Biochemist: A lone arginine stands among acidic and hydrophobic residues at this site on ThiS, a bacterial thiamine biosynthesis protein. The binder is a nanobody, numbered sequentially rather than by an antibody scheme.

Target: MAKKVKVRILGSNVVREVTLEEAREILEDTYNDPVGGFIADARTGEVITQLNPDVEEIVVIEQMIGGG

Starting binder: QVQLQESGGGLVQAGGSLRLSCAKSGRRATLFVMGWFRQAPGKEREFVAAIDWTDESTNYADSVKGRFTILRDKGMNTAYLQMNSLEPEDTAVYYCAAGRELSTDPSGYKFWGQGTQVTVSS

The two are predicted to dock like this:
């Protein structure tokens, strides 16, 4: 049974559903990006660095809190 | 910084096939769509095909439906354009593009490759 995670891009209307494995890849790519970025659990608002199976929706925050 | 690199262009006889590749590097988490445009000498750049990584949604120009197939690898960073039954009118520079949503308009894409030449001889 493939678990789906909603991925939302902060500041845009873009929302997509992906598998848990794909969401983990998005998280890893975001934190590995030299420009910066981070991922938050949409339900709790907490910044996360790993996806546990309970997470249903994440927000991708690009170019960081202090960035333009 | 996002960079796109096309490969796979070349000279092919009419009726032949080519596969173009486009590799995306840099920030890739939010570029869900990769697409292909082409521009022949003296003509405007036109949409060819695009794919959304997240749901496999695709869109094709009418002129290539049934002959071209856009594909992705299982990662989120490479797209391919399989071009079959090539005709001389397919001769153009093919550009890879990346964006957040499917669009047939070049303005909907934020990042572009430098292009790869496809020449179809009769």
């Amino acid at each position: 049974m493939a678990k789906k995670v909603k991925v939302r891009i902060l500041g845009s209307n873009v929302v997509r559903e992906v598998t848990l494995e794909e969401a983990r890849e998005i998280l890893e790519d975001t934190y590995n990006d030299p420009v910066g970025g981070f991922i938050a659990d949409a339900r709790t608002g907490e910044v996360i660095t790993q996806l546990n199976p309970d997470v249903e929706e994440i927000v991708v925050i690009e170019q960081m809190i202090g960035g333009g | 910084q996002v960079q796109l690199q096309e490969s796979g262009g070349g000279l092919v006889q009419a009726g032949g096939s080519l596969r173009l590749s486009c590799a995306k590097s840099g920030r890739r988490a939010t570029l869900f769509v990769m697409g292909w445009f082409r521009q022949a000498p003296g003509k405007e750049r036109e949409f060819v095909a695009a794919i959304d990584w997240t749901d496999e949604s695709t869109n094709y120009a009418d002129s290539v439906k049934g002959r071209f197939t856009i594909l992705r690898d299982k990662g989120m960073n490479t797209a391919y354009l399989q071009m079959n039954s090539l005709e001389p009118e397919d001769t153009a520079v093919y550009y890879c593009a990346a964006g957040r949503e499917l669009s047939t308009d070049p303005s909907g894409y934020k990042f572009w490759g430098q292009g790869t030449q496809v020449t179809v001889s009769s």

Structural biologist: All structures and outcomes here are computed, not measured. The starting binder has no reliable pose. Each trial modifies the best design so far, the reference.

Biochemist: What do A29→G in CDR1 and T54→Y in CDR2 do to binding?

Structural biologist: They greatly strengthen predicted binding, and both are kept. A pose emerges in which the G29 backbone hydrogen-bonds to target D29, while Y54 lies against target V18, E22 and I26. Glycine may allow a close approach and tyrosine add buried surface, but their contributions aren't separated.

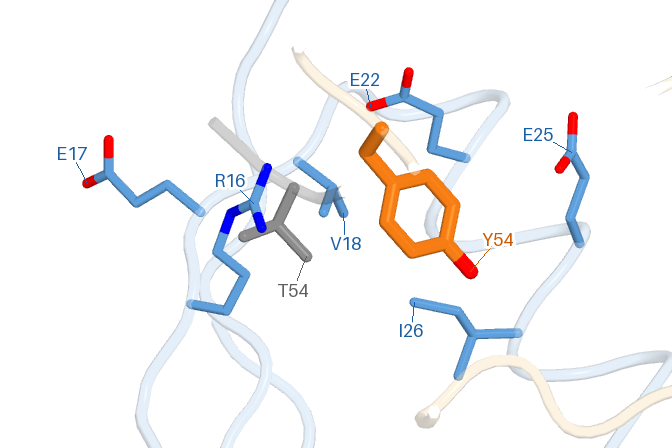
T54→Y near target V18, E22 and I26, with the old side chain gray, the new one orange and target residues blue. Dashes in these pictures mark polar contacts in a single prediction; the text goes by what most predictions agree on, which may be fewer bonds.

Biochemist: Imagine adding only R100→H, in CDR3. How does affinity compare?

Structural biologist: Predicted affinity is higher, so H100 joins the reference. Arginine touches target I9 and forms a salt bridge with E62. Histidine gives up the bridge but contacts both I9 and V14, suggesting that a compact ring suits this hydrophobic patch.

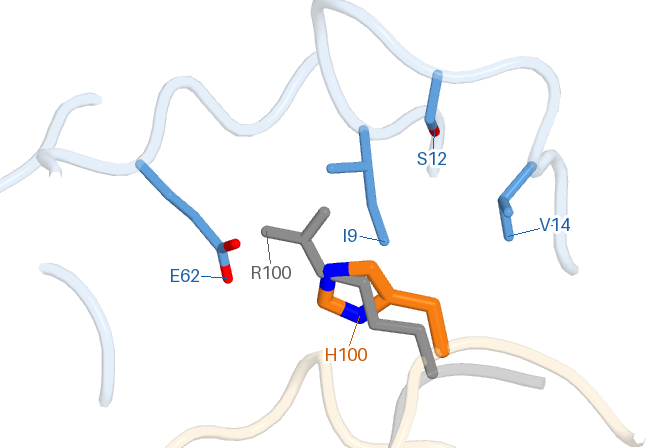
R100→H beside target I9, V14 and E62.

Biochemist: How do R28→E and T30→G in CDR1 affect recognition?

Structural biologist: Predicted recognition suffers badly. R28's salt bridge to target D33 gives way to a glutamate near D33 and E62, probably repelling both. T30 nestles against target I9, V60 and E62 and hydrogen-bonds to E62, whereas glycine only grazes I9 and I26. New contacts from binder R27 and H100 evidently don't compensate.

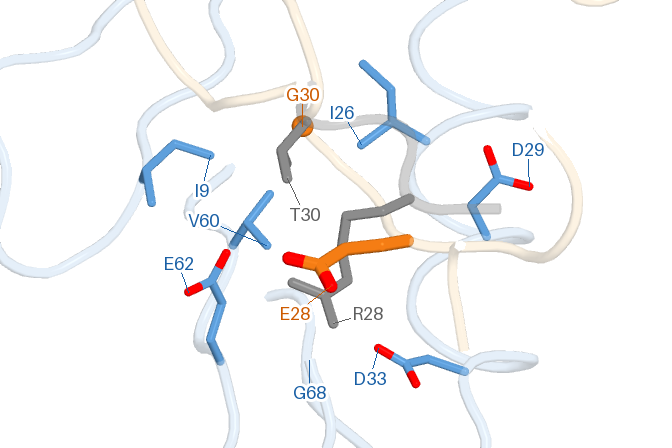
R28→E and T30→G among target I9, D33, V60 and E62.

Biochemist: What do G29→A, H100→R and CDR3's D105→S do?

Structural biologist: They sharply weaken predicted binding. Alanine touches target I26 and T30 but loses the backbone bond to D29. Arginine regains target E62 at the expense of I9 and V14, undoing the earlier gain. Binder position 105 makes no lasting contact either way.

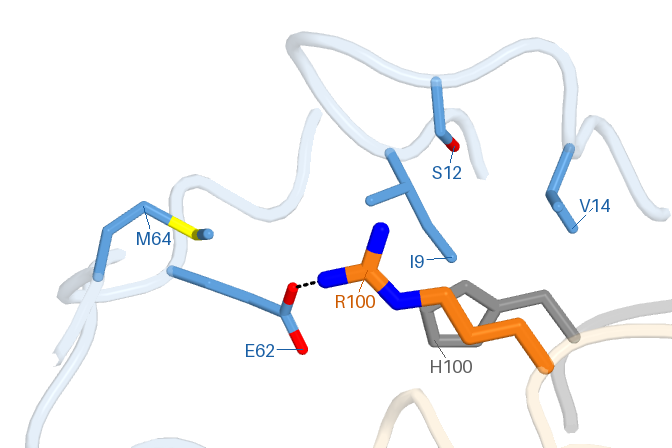
H100→R near target I9, V14 and E62.

Biochemist: Suppose G29→A comes with E56→D in CDR2 and E101→Q in CDR3.

Structural biologist: Expected affinity is far lower, with no dependable pose. In the reference, E56 has no stable contact and E101 touches target V14. I suspect the alanine disturbs the backbone bond to target D29 again, but it isn't isolated.

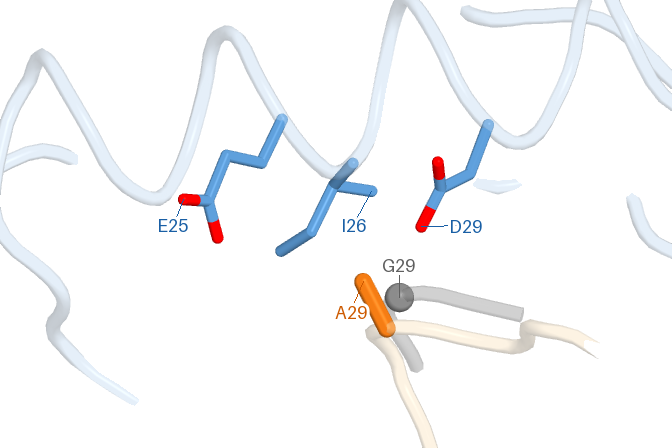
G29→A beside target E25, I26 and D29.

Biochemist: How does recognition respond to R28→F, G29→S and CDR2's D55→S?

Structural biologist: It deteriorates greatly in the model. S29 contacts target I26 and still hydrogen-bonds to D29, but two salt bridges vanish: binder R28 to target D33, and binder D55 to target R16. Neither neutral replacement finds a steady partner, so lost charge pairing is a plausible cause.

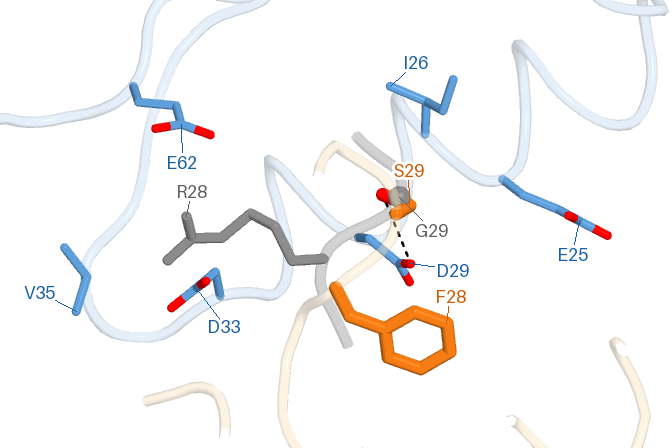
R28→F and G29→S near target I26, D29 and D33.

Biochemist: What do G29→T and CDR2's D52→N do to binding?

Structural biologist: Predicted binding is much weaker, and the pose becomes uncertain. Binder D52 also pairs with target R16, and asparagine removes its charge. Branched threonine may meanwhile crowd the spot where glycine meets target D29.

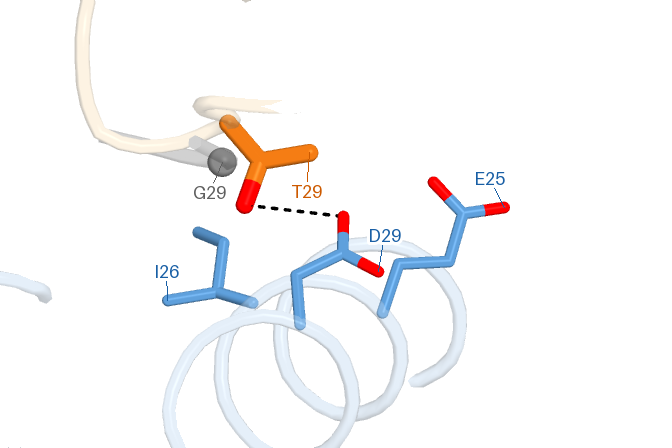
G29→T facing target I26 and D29.

Biochemist: Picture the reference with R27→K and T30→Y in CDR1. How does affinity compare?

Structural biologist: It is predicted to be far lower. Lysine still touches target D29 but lacks arginine's salt bridge. Tyrosine keeps threonine's neighbours, yet hydrogen-bonds to the target's G36 backbone instead of E62. Binder G29 also loses its bond, hinting that the loop is displaced.

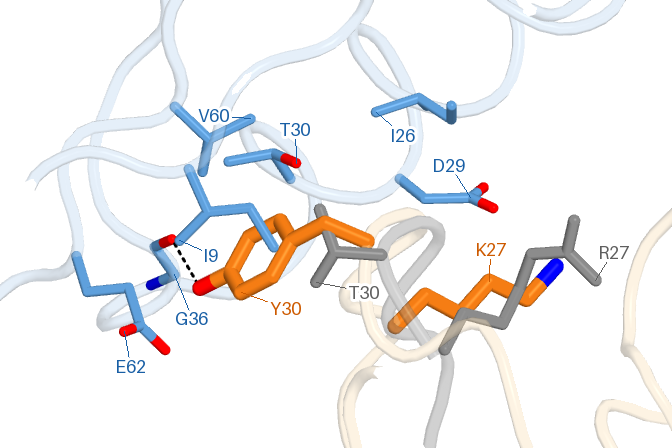
R27→K and T30→Y near target D29, G36 and E62.

Biochemist: What about recognition with F32→P in CDR1 and Y54→R?

Structural biologist: Modelled recognition suffers severely, leaving no credible pose. F32 normally covers target V7, I9, V14 and R16, and Y54 rests on V18, E22 and I26. Both aromatic rings go at once, and proline may also distort the loop.

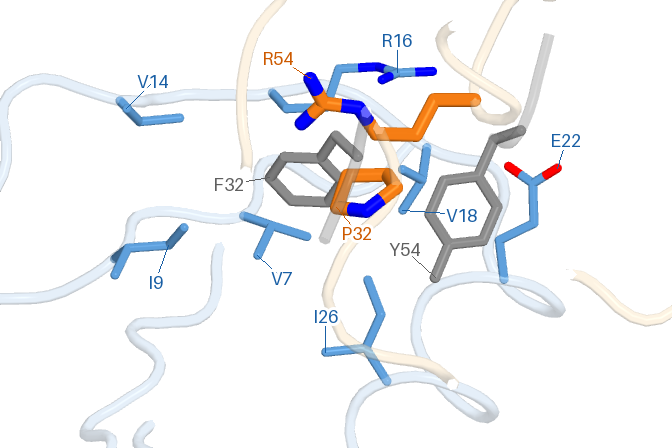
F32→P and Y54→R laid onto the reference pose, near target V7, I9, E22 and I26.

Biochemist: What do T30→A, F32→W and D55→L do?

Structural biologist: They weaken predicted binding greatly, and no clear pose survives. Alanine cannot hydrogen-bond to target E62, leucine cannot pair with R16, and tryptophan may be too large for phenylalanine's place. Any could be responsible.

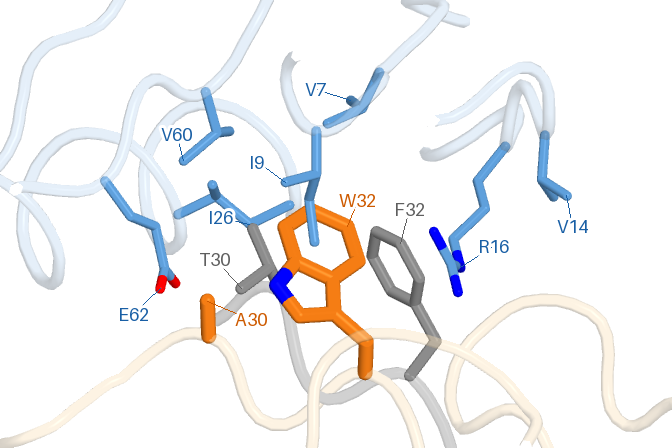
T30→A and F32→W near target V7, I9, R16 and E62.

Biochemist: Imagine a version differing only by R27→S and R28→E.

Structural biologist: Its expected affinity is far lower, with an unresolved pose. The arginines pair with target D29 and D33, so removing one positive charge and reversing the other probably suits this acidic stretch poorly.

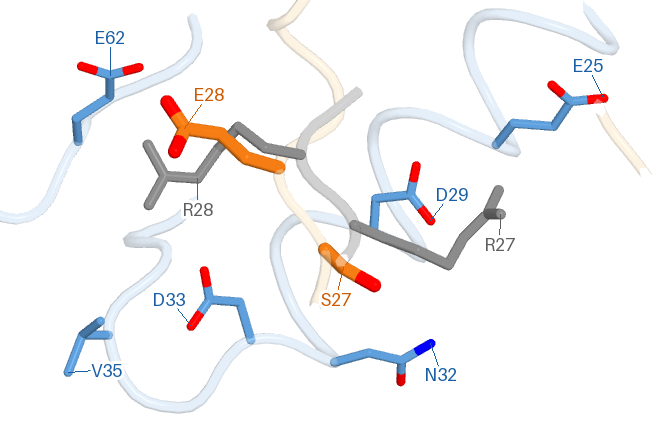
R27→S and R28→E near target D29 and D33.

Biochemist: How do G29→W and F32→Y affect recognition?

Structural biologist: Predicted recognition falls steeply, without a trustworthy pose. Tryptophan adds great bulk where the binder backbone meets target D29, and tyrosine brings a hydroxyl toward target V7, I9 and V14. Even that small addition can't be judged separately here.

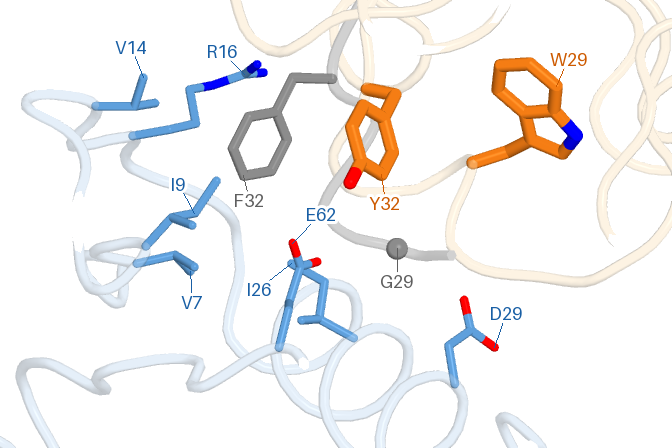
G29→W and F32→Y overlaid on the reference pose, near target V7, I9, V14 and D29.

Biochemist: What do F32→L and Y54→K do to binding?

Structural biologist: Predicted binding weakens drastically, and the binder has no settled placement. Leucine is hydrophobic but may cover less of the patch around target I9. Lysine could in principle pair with target E22, but lacks tyrosine's broad face for I26.

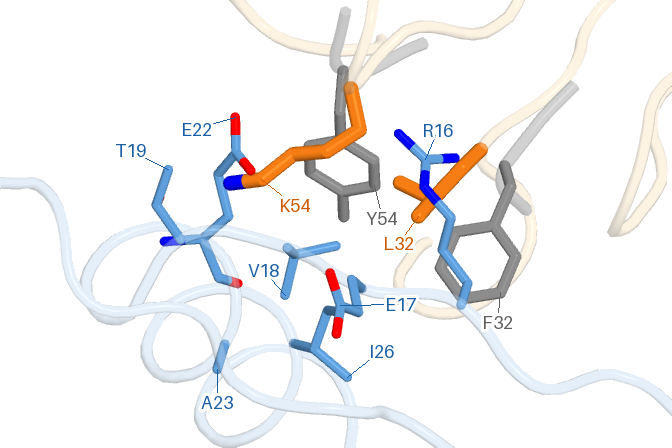
F32→L and Y54→K laid onto the reference pose, near target R16, V18, E22 and I26.

Biochemist: Suppose CDR3 takes E101→Q, K110→F and F111→L. How does affinity compare?

Structural biologist: Predicted affinity is higher, and all three enter the reference. Q101 keeps the contact with target V14 while shedding a negative charge. Binder positions 110 and 111 previously have no steady contacts; now F110 rests on target I65 and L111 brushes it. Binder R28 also gains a salt bridge to target E62, a hydrogen bond to the Q63 backbone and contact with I65. The credit belongs to the set.

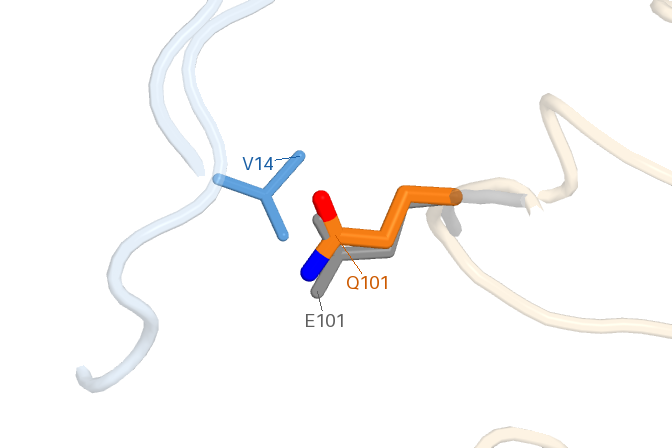
E101→Q beside target V14.

Biochemist: What is the effect of T30→M alone on recognition?

Structural biologist: Recognition is modelled as much worse, with no convincing pose. Methionine lacks the hydroxyl that bonds to target E62. Like the glycine, tyrosine and alanine variants, it suggests that this spot by target I9 and V60 favors threonine's size and hydrogen bond together.

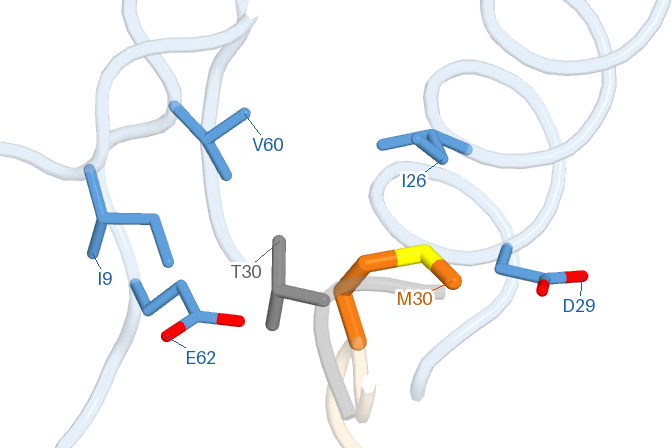
T30→M overlaid on the reference pose, near target I9, V60 and E62.

Biochemist: What do R27→K, G29→R and F110→Y do?

Structural biologist: They greatly weaken predicted binding and leave the pose undefined. The contacts of R27 and G29 with target D29, and of F110 with I65, are all at stake. Arginine complements target D29 in charge but may not fit where glycine sits.

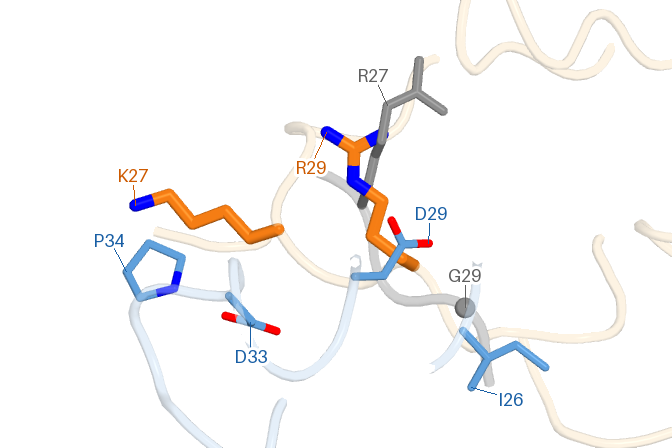
R27→K and G29→R laid onto the reference pose, near target I26, D29 and D33.

Biochemist: Imagine changing only F32→Q.

Structural biologist: Expected affinity is far lower, with no reliable pose. Polar glutamine presumably cannot replace a ring covering target V7, I9, V14 and R16. Since proline, tryptophan, tyrosine and leucine also appear only in poorer designs, phenylalanine's shape probably matters too.

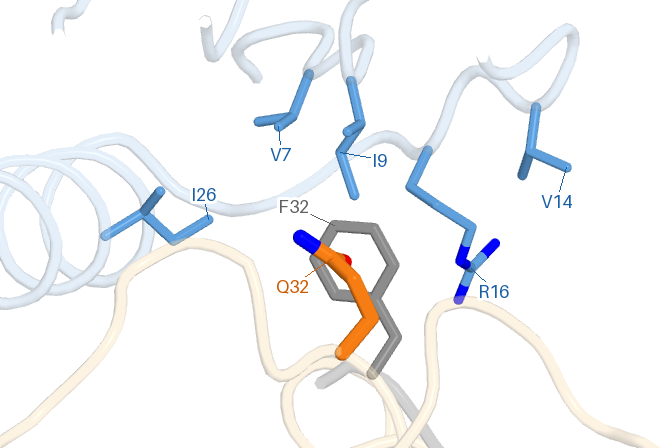
F32→Q among target V7, I9, V14 and R16.

Biochemist: How does L31→D in CDR1 affect recognition?

Structural biologist: Predicted recognition suffers greatly, and the pose is lost. Leucine only skims target I65, so contacts don't explain this. It might support the loop, or aspartate might be unwelcome near an acidic surface.

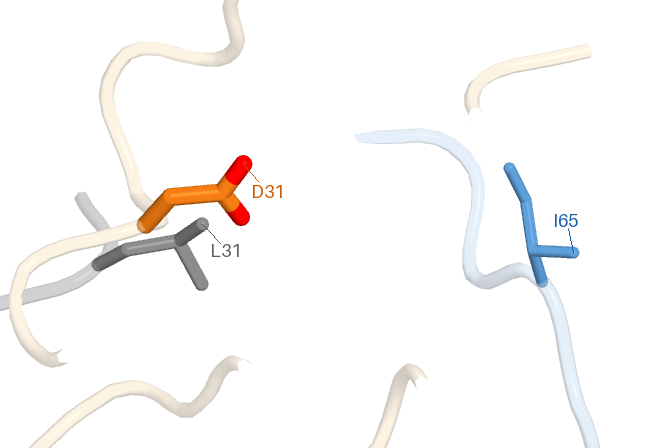
L31→D near target I65.

Biochemist: Which design comes out best overall?

Structural biologist: The one carrying A29→G, T54→Y, R100→H, E101→Q, K110→F and F111→L. Its predicted binding far exceeds the start's, though the interface is modelled with only moderate confidence.

Final binder: QVQLQESGGGLVQAGGSLRLSCAKSGRRGTLFVMGWFRQAPGKEREFVAAIDWYDESTNYADSVKGRFTILRDKGMNTAYLQMNSLEPEDTAVYYCAAGHQLSTDPSGYFLWGQGTQVTVSS

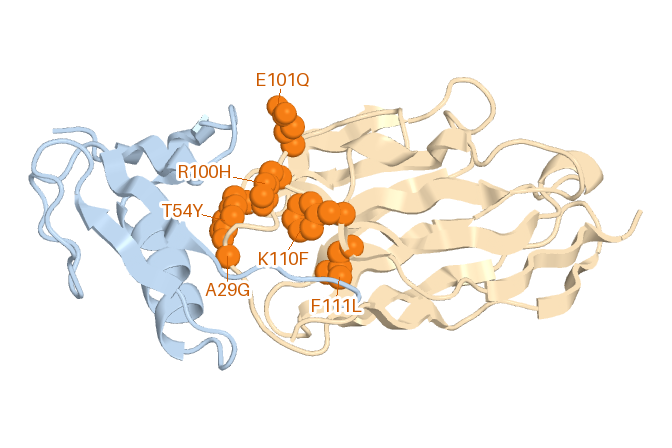
The final complex, with the target pale blue, the binder pale orange and side chains that differ from the start as orange spheres.

Biochemist: So what does this target want from a binder?

Structural biologist: The predictions favor a closely fitting CDR1: arginines at 27 and 28 facing target D29, D33 and E62, glycine at 29, threonine at 30 bonding to target E62, leucine at 31, and phenylalanine at 32 on the hydrophobic patch.

Around it, they favor binder D52 and D55 pairing with target R16, Y54 against target E22 and I26, and H100 against target I9 and V14. Binder Q101 touches target V14, F110 covers I65, and framework K74 pairs with E25, though none is tested alone.

They disfavor acidic residues at binder 28 or 31, side chains at 29, replacing T30 or F32, and removing the charges facing target R16. The evidence is firmest at binder 30, 31, 32 and 100, where single mutations isolate the effect.